The target is a hexosyltransferase from Eutheria.

Target sequence: MLAWLDEHVAFEFVLKADDDSFARLDAVLAELRARDPARRRRLYWGFFSGRGRVRPGGRWREAAWQLCDYYLPYALGGGYVLSADLVRYLRLSREYLRAWHSEDVSLGAWLAPVDVQREHDPRFDTEYKSRGCNNQYLVTHKQSLEDMLEKHRTLTHEGRLCKREVQLRLSYVYDWSAPPSQCCQRKEGIP

Starting binder sequence: ERVIRVEVEVEDEDEEVEVEVEVDVDGDRAFLFVRNDDDDGDDYEVFIVIDPDGEIQVYVFRRR

In silico complex, binder last:
């Protein structure tokens, strides 16, 4: 699908979301518009999976992943942003790229040898289990229609995303100076 | 000023997908939610493309 977009559409950025996602497009646009030109190129922005051990069996198995015991860094598939130059790279390179079963894992691997500006952002609540609700969130996934309507109503009438902020799980920042097995320690004070 | 234009493209055979974008009268709020008529929530991927002028187009592709 990304290759099709590069072939048929003129764009600077793409935000990928799931069909059960709520996104604050105005806030995402504002973040992108505020960037200096150098920070708009080679951008891969989302919530990056950390310490993901490769599963040899089961439903999420990646039996063909023989690179190491851990996945290379990838943004979780519930929401992420790519700049157009990276999408172009993927289209032009596609005949050489190996695909794994998980599309987000594959994207991480395809971008691994590229000089990519990876930006981990806890405001993407895209982990399999939601961390709750924080008024700073830009994208949330696994939302019911009622959840989305409530968020829309609260933003429209009260100017905040969450009717009540709730932290169900701790978040993390991503340490890019460490290998993926050591990237990510959950701690308080992170959305 | 900041103009947000939304165009929804659905690949091929149509299932109706509802995409809502609301721009506040003060000019800067926009939201995305996507609902298809099926209730499993993982049938489609949604791509929101942003052009250099800040215009938005939404493309919906079947995942399966």
């Amino acid at each position: 699908m990304l290759a099709w977009l590069d072939e048929h559409v003129a764009f600077e950025f793409v935000l990928k979301a799931d069909d059960d996602s709520f996104a604050r497009l105005d806030a995402v646009l504002a973040e992108l518009r505020a960037r200096d030109p150098a920070r708009r190129r080679r951008l891969y922005w989302g919530f990056f999976s950390g310490r993901g051990r490769v599963r040899p069996g089961g439903r999420w198995r990646e039996a063909a992943w023989q690179l190491c015991d851990y996945y290379l860094p990838y943004a979780l598939g519930g929401g992420y942003v790519l700049s157009a130059d990276l999408v172009r790279y993927l289209r032009l390179s596609r005949e050489y790229l190996r695909a794994w079963h998980s599309e987000d894992v594959s994207l991480g691997a395809w971008l691994a040898p590229v000089d990519v500006q990876r930006e981990h952002d806890p405001r993407f609540d895209t982990e399999y289990k939601s961390r709750g609700c924080n008024n700073q969130y830009l994208v949330t996934h696994k939302q019911s229609l009622e959840d989305m309507l409530e968020k829309h109503r609260t933003l429209t009438h009260e100017g905040r995303l969450c009717k009540r902020e709730v932290q169900l799980r701790l978040s993390y920042v991503y340490d890019w100076s460490a290998p993926p097995s050591q990237c990510c320690q959950r701690k308080e004070g992170i959305p | 000023e900041r103009v947000i234009r939304v165009e929804v493209e659905v690949e091929d055979e149509d299932e109706e997908v509802e995409v809502e974008v609301e721009v506040d009268v003060d000019g800067d709020r926009a939201f995305l939610f996507v609902r298809n008529d099926d209730d499993d929530g993982d049938d489609y991927e949604v791509f929101i493309v942003i052009d250099p002028d800040g215009e938005i187009q939404v493309y919906v592709f079947r995942r399966r």

All structures and changes in binding described here were predicted by computation, and none was observed experimentally.

Round 1 applied G41N/I50K/Y59V to the starting binder. Gly41 had grazed target Asp19, Ile50 had formed backbone hydrogen bonds with target Glu12 and Phe13 while resting against Phe13 and Leu29, and Tyr59 had covered target Trp4, Leu5 and Val9. The modelled interface deteriorated sharply, and the mutations were dropped. No reliable binding pose emerged. A charge among hydrophobic residues at position 50 was a plausible cause, as was the lost ring at 59.

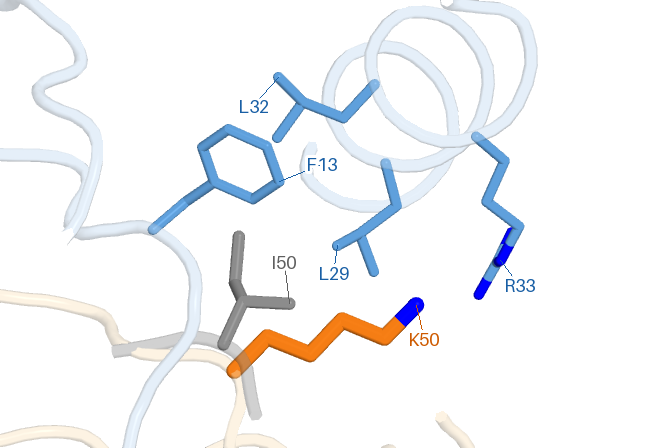
Binder mutation I50K beside target Phe13, Leu29, Leu32 and Arg33, with the old side chain gray, the new one orange and target residues blue. In every panel, a dashed line is a polar contact in that particular model; the text goes by what most predictions agree on, which may be fewer bonds.

Round 2 tried F33Y/D51R. Phe33, on the binder's third strand, had lain against target Phe22 and Met148, while Asp51 had only brushed target Ala10, Phe11 and Glu12. Predicted affinity was higher, and this became the working design. Tyr33 kept the ring's contacts, reached target Leu149 and His152, and hydrogen-bonded to the histidine. Arg51 remained peripheral, so the added hydroxyl was the likelier contributor, though it was not tested alone.

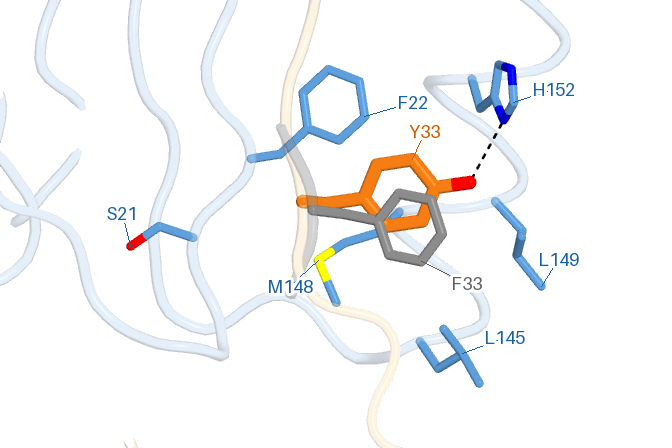
F33Y among target Phe22, Met148, Leu149 and His152.

In round 3, Y33I/V46E/P52N replaced that tyrosine, a valine whose backbone paired with target Ala17, and a loop proline touching target Phe11. Predicted affinity was far lower, and all three were discarded. The complex could not be modelled with confidence. Isoleucine would have lacked the tyrosine's ring and hydroxyl, and Glu46 may have brought an unwelcome charge near target Asp18 and Asp19.

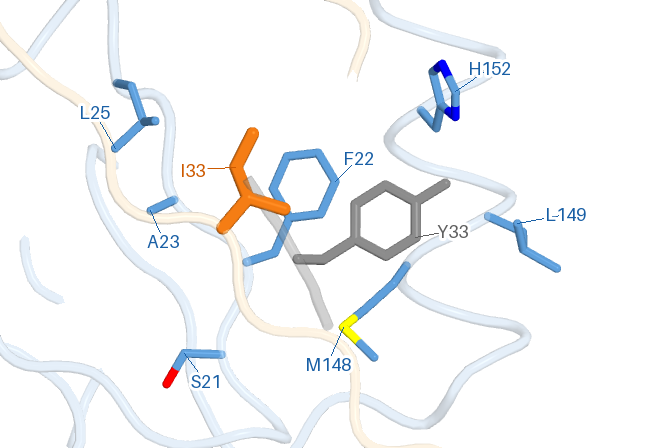
Y33I overlaid on the earlier design's pose, with target Phe22, Met148, Leu149 and His152.

Round 4 exchanged isomers with L32I/I48L. Binder Leu32 and Ile48 had paired through their backbones with target Ala23 and Leu15, respectively, and both side chains had met target Leu25. The modelled interface deteriorated, so the working design stood. Both new residues kept those contacts, but binder Tyr33 lost target Phe22, Leu149 and its hydrogen bond to His152. Altered branching may have shifted the neighbouring tyrosine.

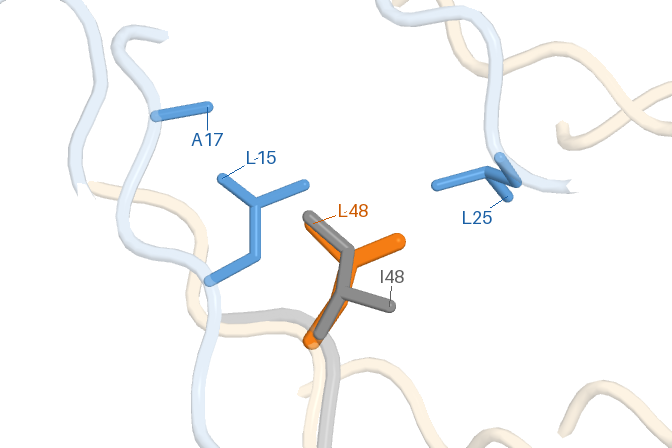
I48L next to target Leu15, Ala17 and Leu25.

Round 5 made the single mutation F31W, enlarging a ring that sat against target Phe22, His152 and Leu155. Predicted affinity was essentially unchanged, and Phe31 stayed. Tryptophan touched the same residues, suggesting that the site had room for a larger aromatic but little more to offer it.

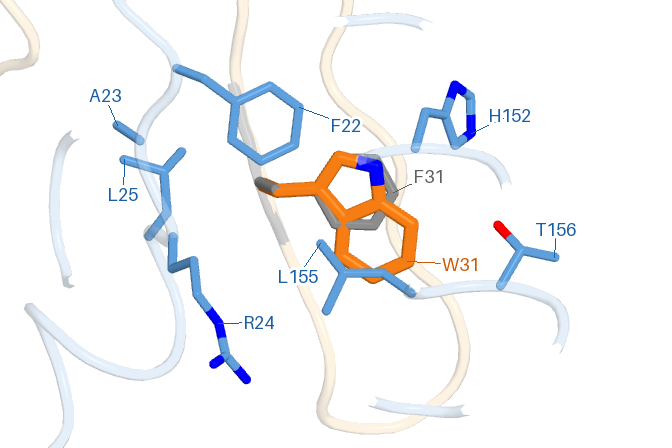
F31W with target Phe22, His152, Leu155 and Thr156.

Round 6 combined L32R/E45Q/I50A. Binder Leu32 had contacted target Leu25, Glu45 had formed a salt bridge with target Lys16 despite lying near Glu103, and Ile50 had leaned on target Phe13 and Leu29. The result was a severe deterioration of the modelled interface, and nothing was kept. No dependable pose was found. Putting arginine against a hydrophobic surface, removing the ion pair or shortening residue 50 could each have contributed.

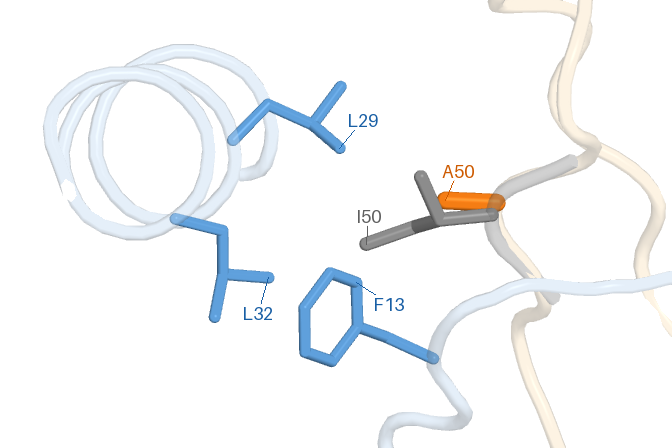
I50A facing target Phe13, Leu29 and Leu32.

Round 7 tested I50F/Q57L, changing the same isoleucine and a glutamine at the fringe of target Val9. The modelled interface held about level, and the pair was not adopted. Phe50 preserved the backbone bonds and extended to target Val28 and Leu32, while Leu57 stayed marginal. Binder Ile4 lost target Leu29 as Arg2 picked it up. Position 50 appeared to accept a bulkier hydrophobic residue without clear benefit.

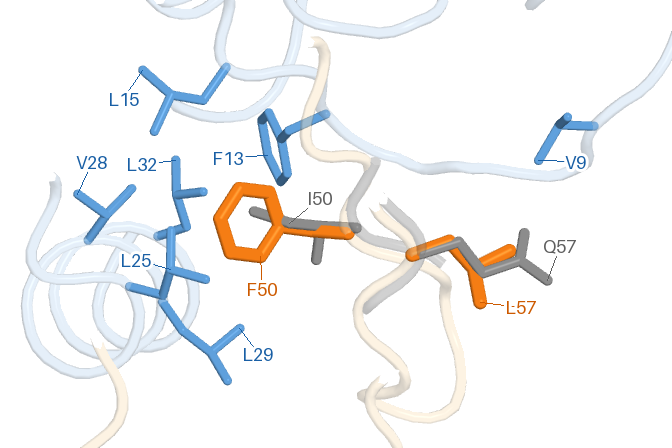
I50F/Q57L with target Val9, Phe13, Val28, Leu29 and Leu32.

Round 8 introduced E1G/E22Y/Y59F. Binder Glu1 had made no lasting contact, Glu22 had rested on target His152, and Tyr59 had lain over target Trp4, Leu5 and Val9. The modelled interface improved, and all three entered the working design. Gly1 remained free, Tyr22 settled against target Thr156, and Phe59 added target Met1. Binder Phe31 also reached Thr156, although Ala30 lost a hydrogen bond to target Asp26. Better nonpolar coverage at either end of the interface might have explained the gain.

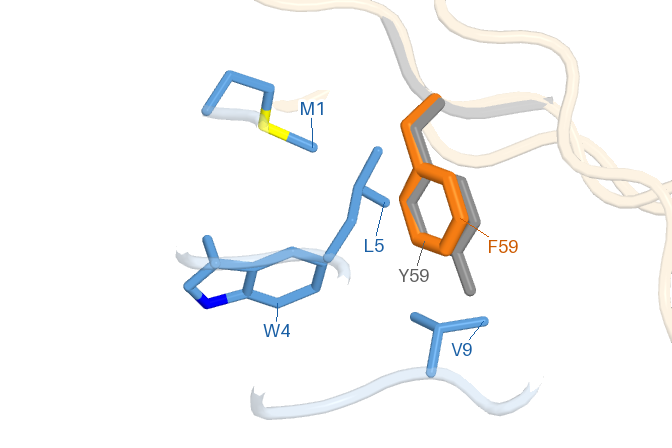
Y59F against target Met1, Trp4, Leu5 and Val9.

Round 9 brought D42P/P52Q/F61T. Asp42 had only skimmed target Asp19, Pro52 now lay along target Ala10, Phe11 and Glu12, and Phe61 had touched target Met1 and Trp4. Predicted affinity hardly moved, leaving the working design as it was. Pro42 stayed marginal, Gln52 made a backbone hydrogen bond with Ala10 but left Glu12, and Thr61 lost Trp4. Small gains and losses may have cancelled.

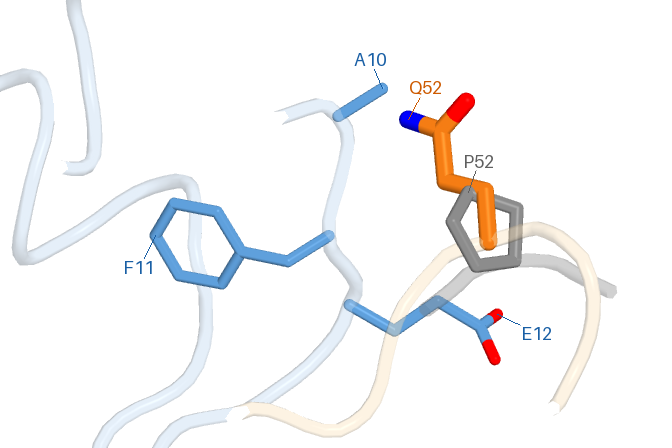
P52Q beside target Ala10, Phe11 and Glu12.

Round 10 tested V49F alone, at a fourth-strand valine that contacted target Leu5 and Phe11. There was no appreciable change in predicted affinity, and the mutation was set aside. Phe49 additionally reached target Val9 and Val14, but binder Phe59 lost target Trp4. Here, as with F31W, extra bulk seemed to earn little.

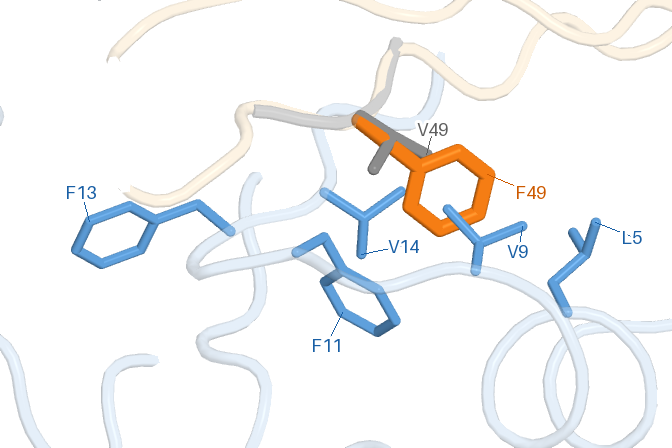
V49F among target Leu5, Val9, Phe11 and Val14.

Round 11 paired L32I/Y33F. Binder Leu32 had bonded to the backbone of target Ala23 and touched Leu25, while Tyr33 had contacted target Phe22 and Met148 and hydrogen-bonded to His152. Predicted affinity was lower, and neither was retained. Ile32 lost the backbone pairing and Leu25, and Phe33 left Phe22 and His152 for target Leu145, keeping Met148. This supported a role for the hydroxyl, although L32I was common to this setback and round 4.

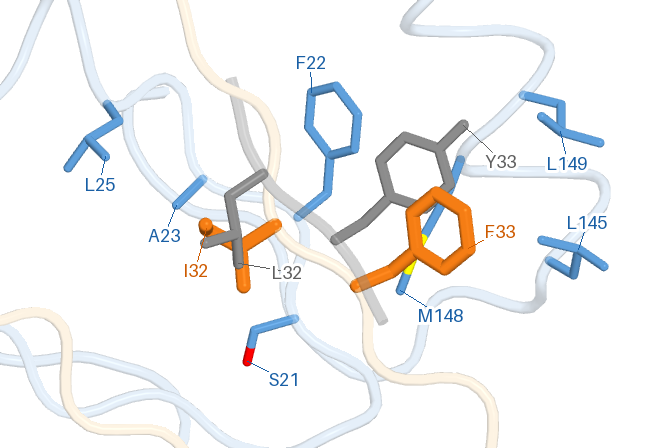
L32I/Y33F with target Phe22, Ala23, Leu25, Leu145 and Met148.

In round 12, Y22L/V49R replaced the binder tyrosine on target Thr156 and the valine on target Leu5 and Phe11. The modelled interface deteriorated greatly, and both were rejected. Leu22 touched target His152 instead, and Arg49 made only glancing contact with target Phe13 and Val14. Binder Tyr33 lost His152, and Phe31 lost Thr156. A long, charged side chain probably suited the hydrophobic patch at 49 poorly, but the disturbance around His152 could also have been responsible.

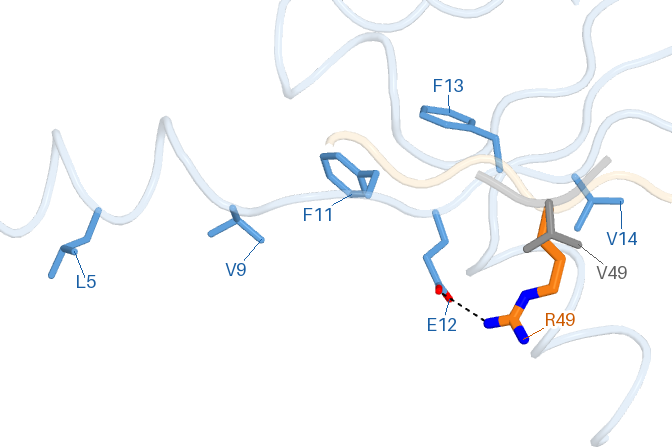
V49R near target Leu5, Phe11, Phe13 and Val14.

Round 13 examined A30K/Y44F. Ala30 had made backbone hydrogen bonds with target Leu25 and Asp26, and Tyr44 had both bonded to and lain against target Asp19. Predicted affinity came out lower, so the working design was unchanged. Lys30 touched Asp26 but lost the backbone bond to it and formed no salt bridge. Binder Ile4 and Tyr22 also lost their target contacts. Phe44 kept its backbone pairing but lost a further hydrogen bond to Asp19. Crowding by the lysine or removal of the tyrosine hydroxyl may have been to blame.

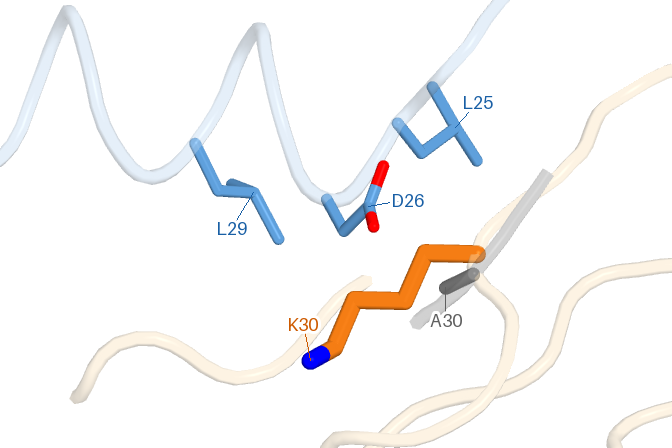
A30K beside target Leu25, Asp26 and Leu29.

Round 14 made R35K/P52L. Arg35 had rested on target Leu145, and Pro52 on the target's Ala10 to Glu12 stretch. The modelled interface improved, and both were carried forward. Lys35 simply kept Leu145. Leu52 took up a new position against target Glu12, Phe13, Leu32, Arg33 and Arg40, with backbone hydrogen bonds to Glu12 and Arg33. Binder Ile50 traded target Leu29 for Leu32, Val49 gained target Val14, and Arg63 formed a salt bridge with target Glu103. Since glutamine at 52 had brought no gain in round 9, leucine's hydrophobic side chain probably mattered beyond the removal of proline, though R35K was not separated from it.

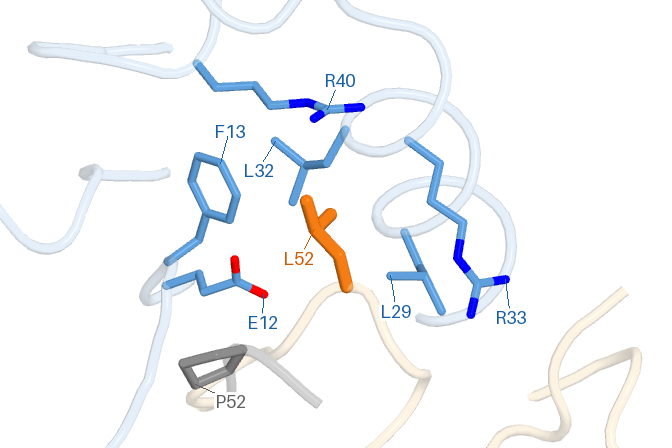
P52L, with the old binder overlaid on the new pose, and target Glu12, Phe13, Leu32, Arg33 and Arg40.

Round 15 tried V49H, where the valine now touched target Leu5, Phe11 and Val14. Predicted affinity was higher, and histidine joined the working design. His49 kept Phe11 and Val14 but lost Leu5, and binder Phe59 lost target Trp4. The contacts did not explain the improvement.

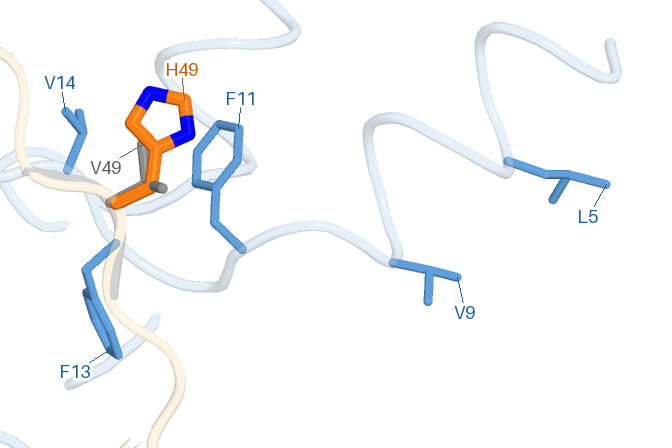
V49H with target Leu5, Phe11 and Val14.

That design was the best overall, carrying E1G/E22Y/F33Y/R35K/V49H/D51R/P52L/Y59F. Its interface was modelled confidently, and its predicted affinity was far higher than the starting binder's.

Final binder sequence: GRVIRVEVEVEDEDEEVEVEVYVDVDGDRAFLYVKNDDDDGDDYEVFIHIRLDGEIQVFVFRRR

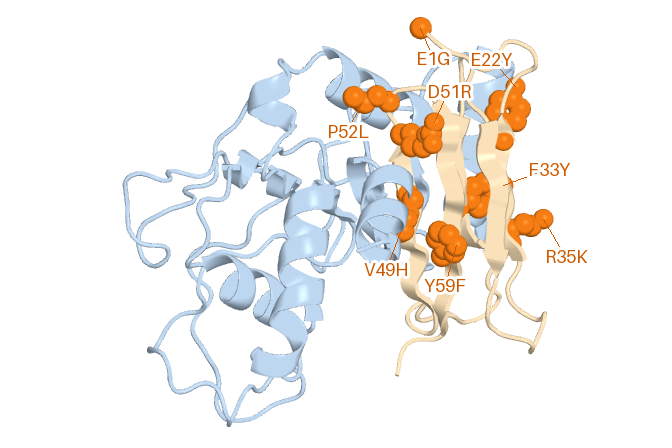
The whole final complex, with the target pale blue, the binder pale orange and side chains that differ from the start as orange spheres.

The predictions favored a binder that paired its backbone with the target along two strands: binder 44, 46, 48 and 50 with the target's Glu12 to Asp19 stretch, and binder 30 and 32 with target Ala23, Leu25 and Asp26. Around target Phe22, Met148, His152 and Thr156, they favored aromatics at binder 22, 31 and 33, with a tyrosine at 33 able to hydrogen-bond to His152. On the target's hydrophobic surface from Phe13 and Leu15 to Leu25 and Leu32, the preferred binder residues were Leu32, Ile48, isoleucine or phenylalanine at 50, and Leu52. Histidine did best at 49, and the best design retained a small Ala30, Tyr44 at target Asp19 and Glu45 opposite target Lys16.

Larger rings at 31, 49 or 50 brought no predicted gain. The substitutions to avoid were charged residues at 30, 32, 46, 49 or 50, isoleucine at 32, alanine at 50 and loss of Tyr33, although each was tested only alongside other mutations.